# An antibody Fv against the RNA-binding protein KhpA

A lysine near the end of the KhpA sequence is the most distinctive residue of this binding site. It lies in a strand, where both its charged side chain and its backbone are within reach of the antibody variable fragment (Fv) examined here.

The target sequence: MSRYFDTVNFLVENLVEDKSSFHLESNEKGKSIFIKIIVDETNMGKLIGKNGRIITSIRTLISSIAKKENKIVKIEIKKAG

The starting Fv: VH: EVQLQQSGAELVKPGASVKLSCTASGFTFTKLNMHWVKQRPEKGLEWIGRIVVRNGDIKYDPKFQDKATITADTSSNTAYLQLSSLTSEDTAVYYCAGRAIPEKLYWGQGTTLTVSS VL: DIQMTQSPASLSASVGETVTITCRASGNVFKVLAWYQQKQGKSPQLLVYNAKDLEDGVPSRFSGSGSGTQYSLKINSLQPEDFGSYYCQHDLDPPYTFGGGTKLEIK

Every structure and binding outcome below is a computed prediction, with no affinity measurement behind it. Numbering runs sequentially along each chain and follows no antibody convention.

In the starting model, the target's K79 forms a salt bridge with light-chain D91 and a backbone hydrogen bond with light-chain N50. Its neighbour K78 pairs with light-chain D53. Target E41 is held by heavy-chain N33, H35 and R99, while light-chain F30, V32 and L92 cover a nonpolar patch around target M44 and I48. Each design is compared with the parent, meaning the best design up to that point.

## The CDR3 loops and their surroundings

The first design carries heavy-chain I101L/P102F, in CDR-H3. In the parent, I101 grazes target D40, and P102 grazes A80 and G81. The predicted result for binding is parity with the parent.

L101 rests against D40, and F102 reaches target F22, H23, I38 and A80. Heavy-chain R54 gains a salt bridge to D40, but heavy-chain R99 loses its own to E41. The gains and losses may cancel, and neither replacement is kept.

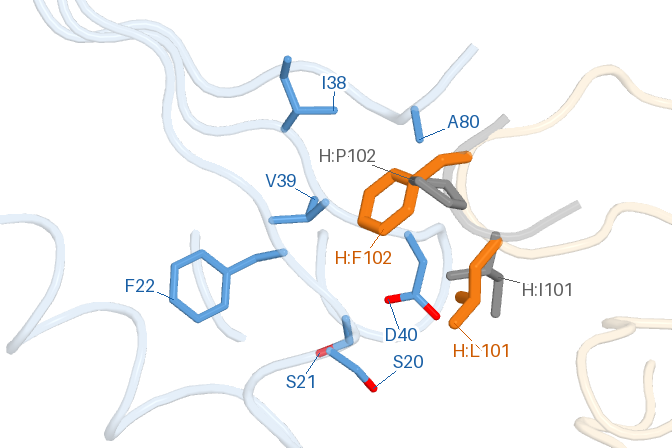
Heavy-chain I101L/P102F near target F22, I38, D40 and A80, with old side chains gray, new ones orange and target residues blue. In every panel, a dashed line is a polar contact in that particular model; the discussion ignores those that don't recur across predictions.

Heavy-chain K104R is next paired with light-chain Y49L. K104 has no steady contact with the target, whereas Y49, a framework residue, lies against target G81. Once the pair is introduced, the Fv becomes a tighter binder in the prediction.

L49 keeps the contact with G81, and R104 brushes the same residue. Leucine may fit this spot more easily than a bulky ring, but the contacts change too little to explain the gain or assign it to either replacement. Both pass into the new parent.

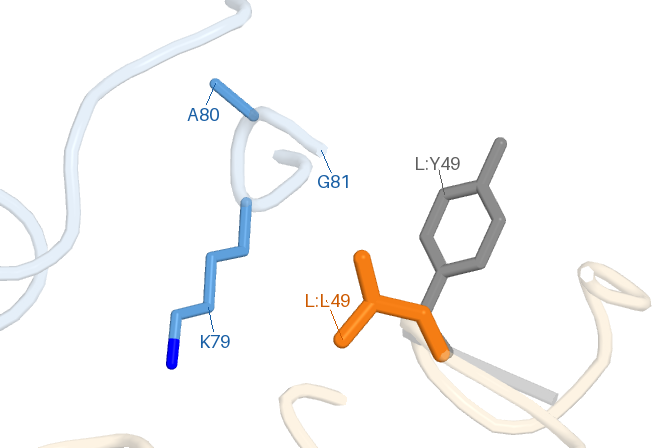
Light-chain Y49L beside target K79, A80 and G81.

Heavy-chain R50P and light-chain D93P alter two residues at the margin of the interface. R50, in CDR-H2, lightly touches target E41 and T42, and D93, in CDR-L3, lightly touches G45. The combination is predicted to be strongly unfavorable for binding.

The model offers no reliable bound arrangement. Proline restricts the backbone and removes an amide hydrogen, so either replacement could distort a loop that supports more important residues. The parent stands.

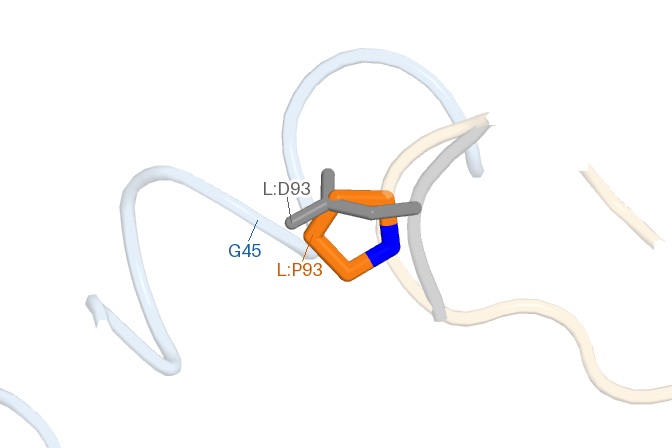
Light-chain D93P near target G45.

Heavy-chain P102F/L105P changes two CDR-H3 residues that only skim target G81. Following these replacements, the Fv is expected to bind more tightly.

F102 settles against target F22, H23, I38 and A80, a largely nonpolar surface suited to an aromatic ring. P105 makes no steady contact, and heavy-chain R99 gains a hydrogen bond to the A80 backbone. Since phenylalanine brought no net gain alongside I101L, its value may depend on the surrounding loop, which P105 could help to shape. Both replacements are carried forward.

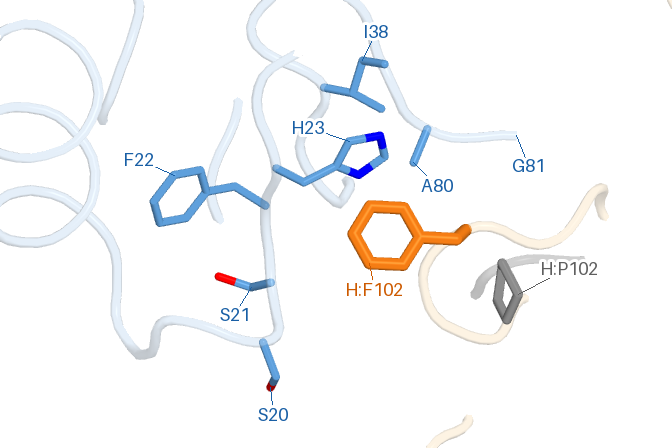
Heavy-chain P102F among target F22, H23, I38 and A80.

## Light-chain CDR2 and the target's terminal strand

Light-chain N50E replaces the CDR-L2 asparagine that lies against target K78 and K79 and hydrogen-bonds to the K79 backbone. In the model, it appears to impair binding severely.

No dependable pose emerges. An acid beside two lysines looks attractive, but both already have aspartate partners. Glutamate is also longer than asparagine and lacks its hydrogen-bond donor, so it probably fits poorly against the strand. N50 stays.

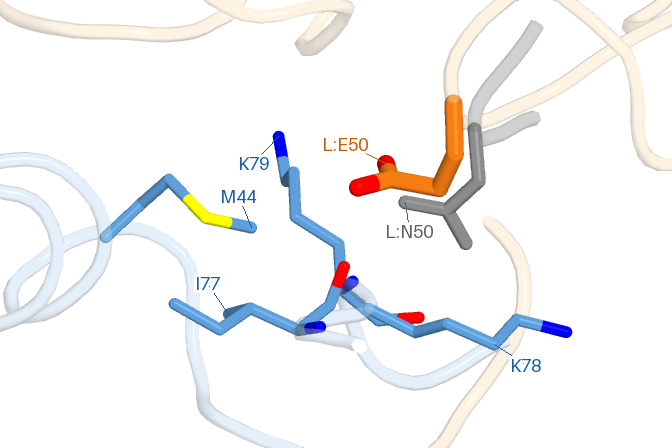
Light-chain N50E beside target K78 and K79.

Light-chain E55A shortens a residue of the same loop that makes only glancing contact with target G81. Modelling suggests essentially unchanged binding.

A55 has no steady contact with the target, so the glutamate seems to contribute little. The replacement is not adopted.

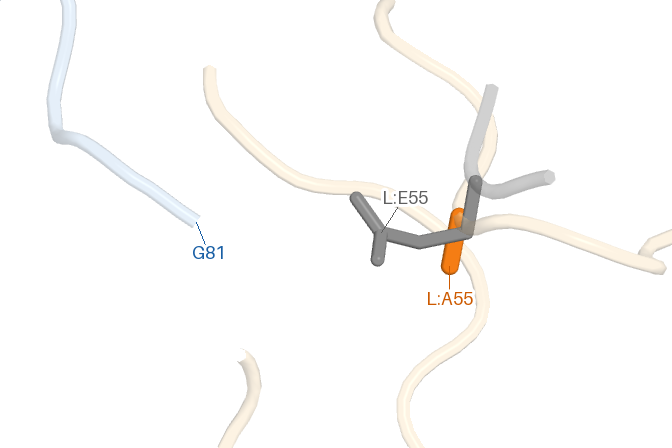
Light-chain E55A near target G81.

In light-chain L49S/D93T, the leucine being replaced lies against target K79 and G81, and the aspartate skims G45. The computed result is a loss of binding relative to the parent.

S49 only grazes G81, and T93 remains as peripheral as D93. Light-chain N50 loses its packing on K79, and heavy-chain R99 its bond to A80. New contacts elsewhere, including a salt bridge from heavy-chain R50 to target E41, do not compensate. Serine is plausibly too small to support the strand, although D93T may share responsibility. The parent is retained.

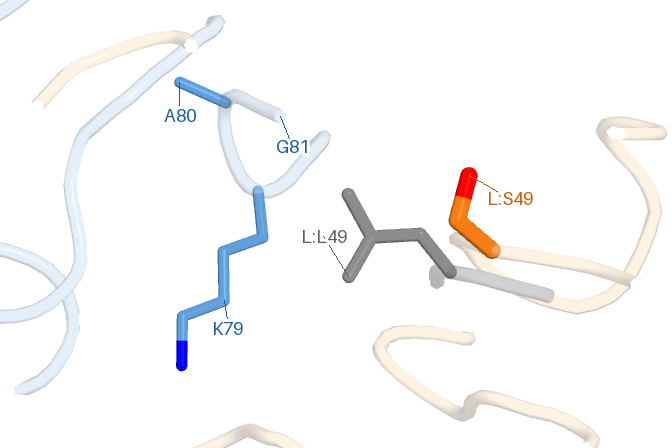
Light-chain L49S beside target K79, A80 and G81.

## Heavy-chain CDR3 near the end of the target

Heavy-chain R104Y exchanges an arginine that just reaches target G81 for an aromatic residue. With it, the Fv becomes a weaker binder in the prediction.

Y104 makes no steady contact. Heavy-chain R99 and light-chain L49 both lose their packing on K79, and R99 no longer bonds to A80. The arginine may therefore matter indirectly, by positioning its neighbours, and it is kept.

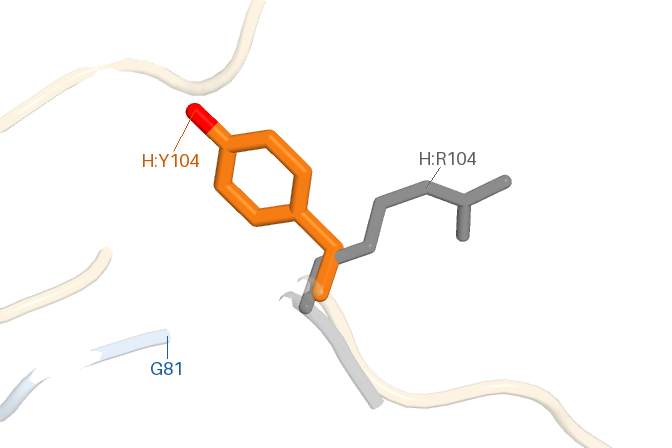
Heavy-chain R104Y near target G81.

Heavy-chain F102P/R104K restores two starting residues, removing the ring that sits on target F22, H23, I38 and A80 and the arginine near G81. The pair is predicted to be unfavorable for binding.

P102 has no steady contact, while K104 still brushes G81. Heavy-chain I101 now meets A80, but R99 loses its contacts with K79 and A80. The vacated nonpolar surface is a likely cost, though the two reversions cannot be separated. Neither is kept.

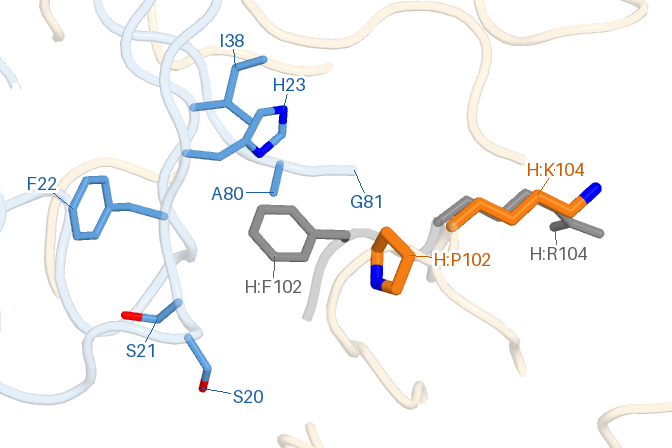
Heavy-chain F102P/R104K near target F22, H23, I38, A80 and G81.

## Polar contacts at E41, K78 and K79

Heavy-chain H35Y is combined with light-chain D53N. H35, in CDR-H1, hydrogen-bonds to target E41, and D53 forms the salt bridge with K78. Following these replacements, the Fv is expected to bind far less tightly.

The complex cannot be modelled with confidence. Tyrosine may be too large for the histidine's place, and asparagine cannot supply the charge that complements K78. Either could be responsible, and the parent is unchanged.

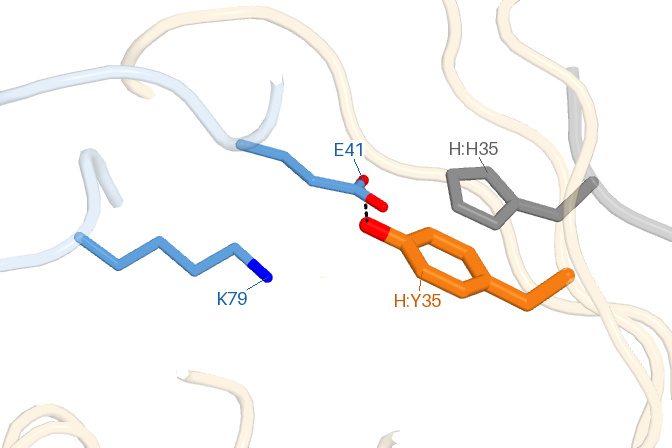
Heavy-chain H35Y near target E41 and K79.

Heavy-chain N33I/R99L makes two polar positions hydrophobic. N33 touches and hydrogen-bonds to target E41. R99 lies against the similarly charged K79 and bonds to the A80 backbone. In the model, the pair appears to impair binding.

I33 contacts target D40, E41 and T42, while L99 contacts E41. Light-chain Y96 gains a bond to the E41 backbone, and heavy-chain F102 slips off F22. Neither new side chain can hydrogen-bond, so the likely problem is covering an acidic surface with nonpolar groups while giving up the link to A80. The design is set aside.

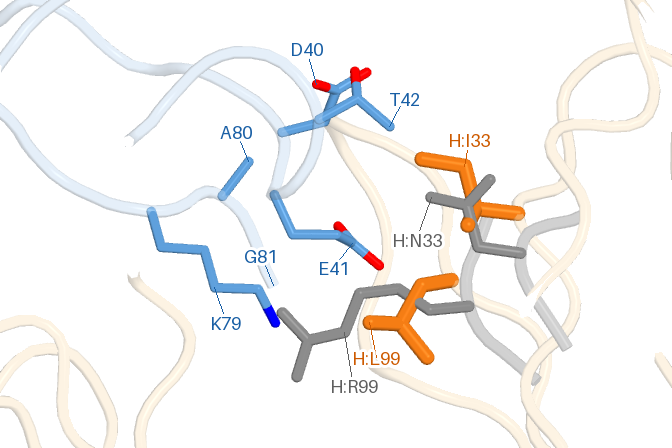
Heavy-chain N33I/R99L near target D40, E41, T42, K79 and A80.

Light-chain N50S/D93E shortens the asparagine that packs against K78 and K79 and bonds to the K79 backbone, and lengthens the aspartate at the edge of G45. Modelling suggests much poorer binding.

S50 preserves the backbone hydrogen bond but loses the packing against both lysines, while E93 presses on G45. The hydrogen bond alone may be insufficient at position 50, although an effect of E93 cannot be excluded. Both parental residues remain.

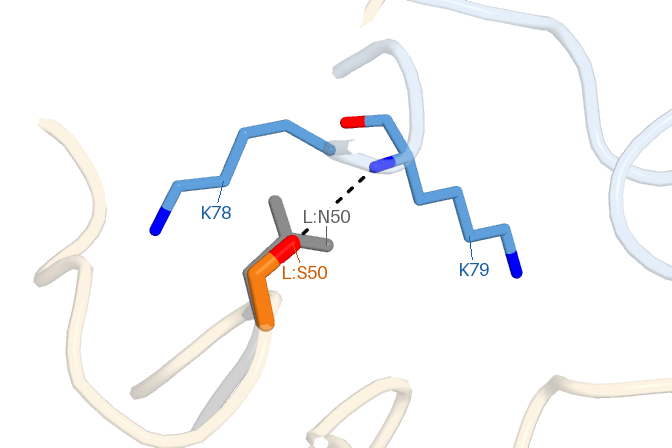
Light-chain N50S beside target K78 and K79.

## The flanking loops and the approach to K79

Heavy-chain R54H/R104M replaces two arginines. R54, in CDR-H2, forms a salt bridge with target E17 in this parent, and R104 skims G81. The predicted result is a loss of binding.

H54, shorter and mostly uncharged, scarcely reaches E17, and M104 only brushes G81. Heavy-chain R99 loses its bond to A80, as it did in the other designs that replaced R104. The missing salt bridge and a shift in CDR-H3 could both contribute, and both arginines stay.

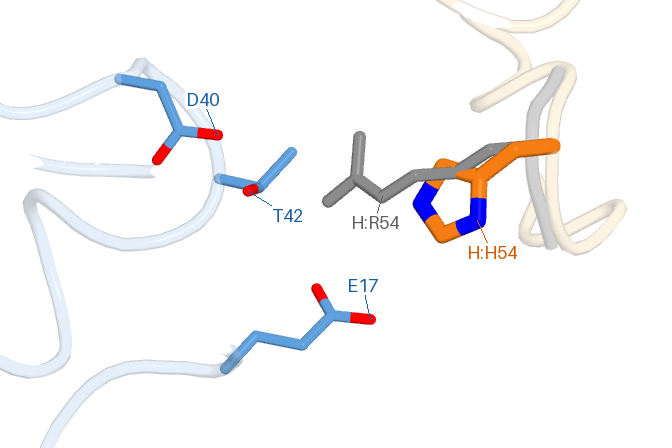
Heavy-chain R54H near target E17, D40 and T42.

Heavy-chain R50M/I101A changes an arginine on the fringe of target E41 and T42 and an isoleucine resting on S21 and D40. With these replacements, the Fv is predicted to be neither a tighter nor a weaker binder.

M50 keeps the light contacts, A101 no longer engages the target, and light-chain Y96 gains a bond to the E41 backbone. Unless opposing effects cancel, neither original side chain is essential. The parent is retained.

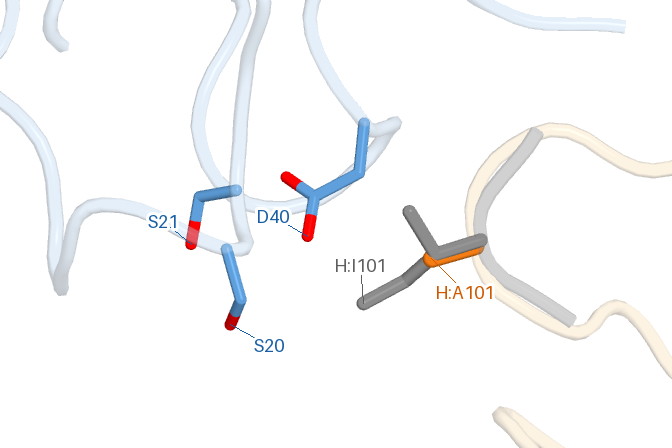
Heavy-chain I101A near target S20, S21 and D40.

Light-chain F30P/N50Y acts on two parts of the site. F30, in CDR-L1, covers target I48, N51 and G52, and N50 holds the strand at K78 and K79. The pair is computed to be highly unfavorable for binding.

No trustworthy pose is found. Proline would remove the aromatic cover and might bend CDR-L1, while tyrosine could crowd the strand. Their shares are unknown, and neither is adopted.

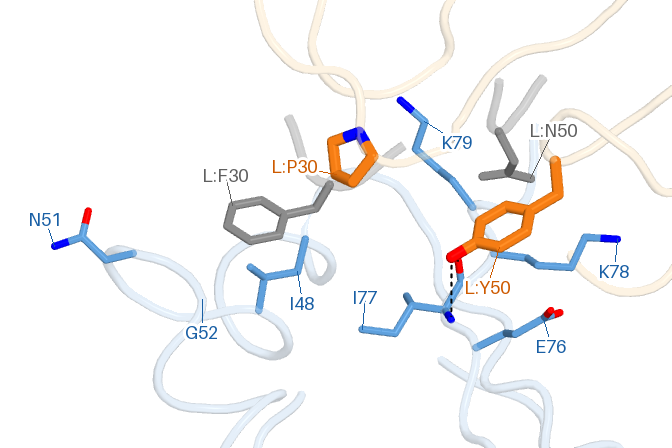
Light-chain F30P/N50Y near target I48, N51, G52, K78 and K79.

Heavy-chain R99K exchanges one basic residue for another. The arginine bonds to the target's A80 backbone but also lies against the positively charged K79. Following the replacement, the Fv is expected to bind more tightly.

K99 keeps the bond to A80 and no longer sits close to K79, although heavy-chain F102 loses contact with I38. Lysine probably helps by preserving a hydrogen-bond donor, which leucine lacked, while easing repulsion. This design becomes the parent.

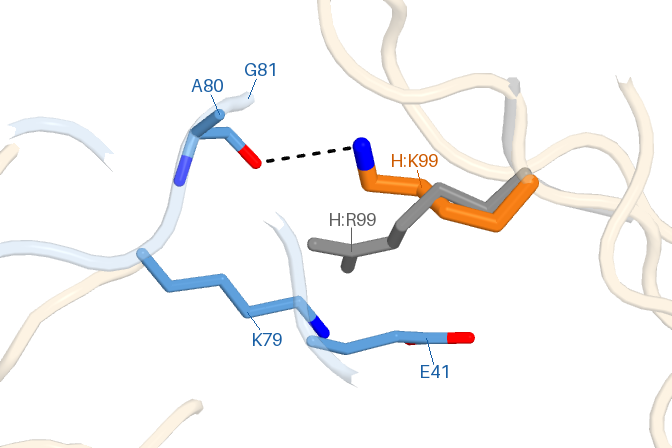
Heavy-chain R99K near target E41, K79, A80 and G81.

## What KhpA asks of a binder

The best design combines heavy-chain R99K/P102F/K104R/L105P with light-chain Y49L. It is predicted to bind far better than the starting Fv, and its interface is modelled with confidence.

Its sequence: VH: EVQLQQSGAELVKPGASVKLSCTASGFTFTKLNMHWVKQRPEKGLEWIGRIVVRNGDIKYDPKFQDKATITADTSSNTAYLQLSSLTSEDTAVYYCAGKAIFERPYWGQGTTLTVSS VL: DIQMTQSPASLSASVGETVTITCRASGNVFKVLAWYQQKQGKSPQLLVLNAKDLEDGVPSRFSGSGSGTQYSLKINSLQPEDFGSYYCQHDLDPPYTFGGGTKLEIK

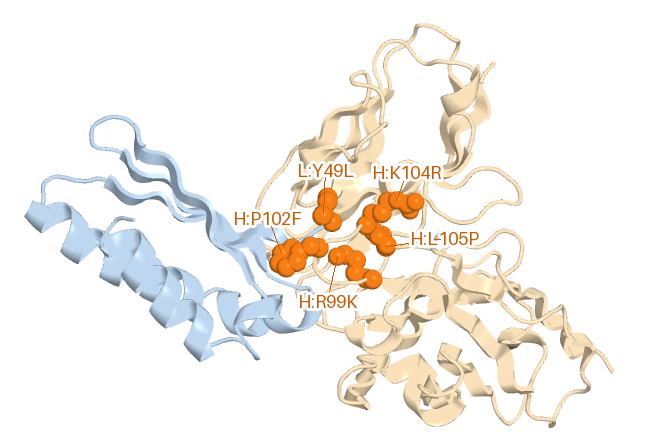
The whole final complex, with the target pale blue, the Fv pale orange and side chains that differ from the start as orange spheres.

The predictions favor a close fit along the target's terminal strand. Light-chain D53 and D91 supply acids for K78 and K79, light-chain N50 places a compact amide against the backbone, and light-chain L49 adds nonpolar support. Heavy-chain 99 does best as a lysine that reaches the A80 backbone while staying clear of K79. Nearby, arginine is preferred at heavy-chain 104 despite its slight direct contact.

On the acidic side, the favored designs keep hydrogen-bond donors at heavy-chain 33 and 35 for target E41, and heavy-chain R54 for E17. They cover the nonpolar patches with aromatic rings: heavy-chain F102, in a loop containing P105, on F22, H23 and A80, and light-chain F30 on I48. Much of this evidence comes from paired replacements, so individual contributions are uncertain.

Light-chain 55 and heavy-chain 101 look tolerant of change. The predictions argue against replacing light-chain N50, stripping polar partners from E41 and K78, or assuming that proline is harmless wherever a residue makes little contact with the target.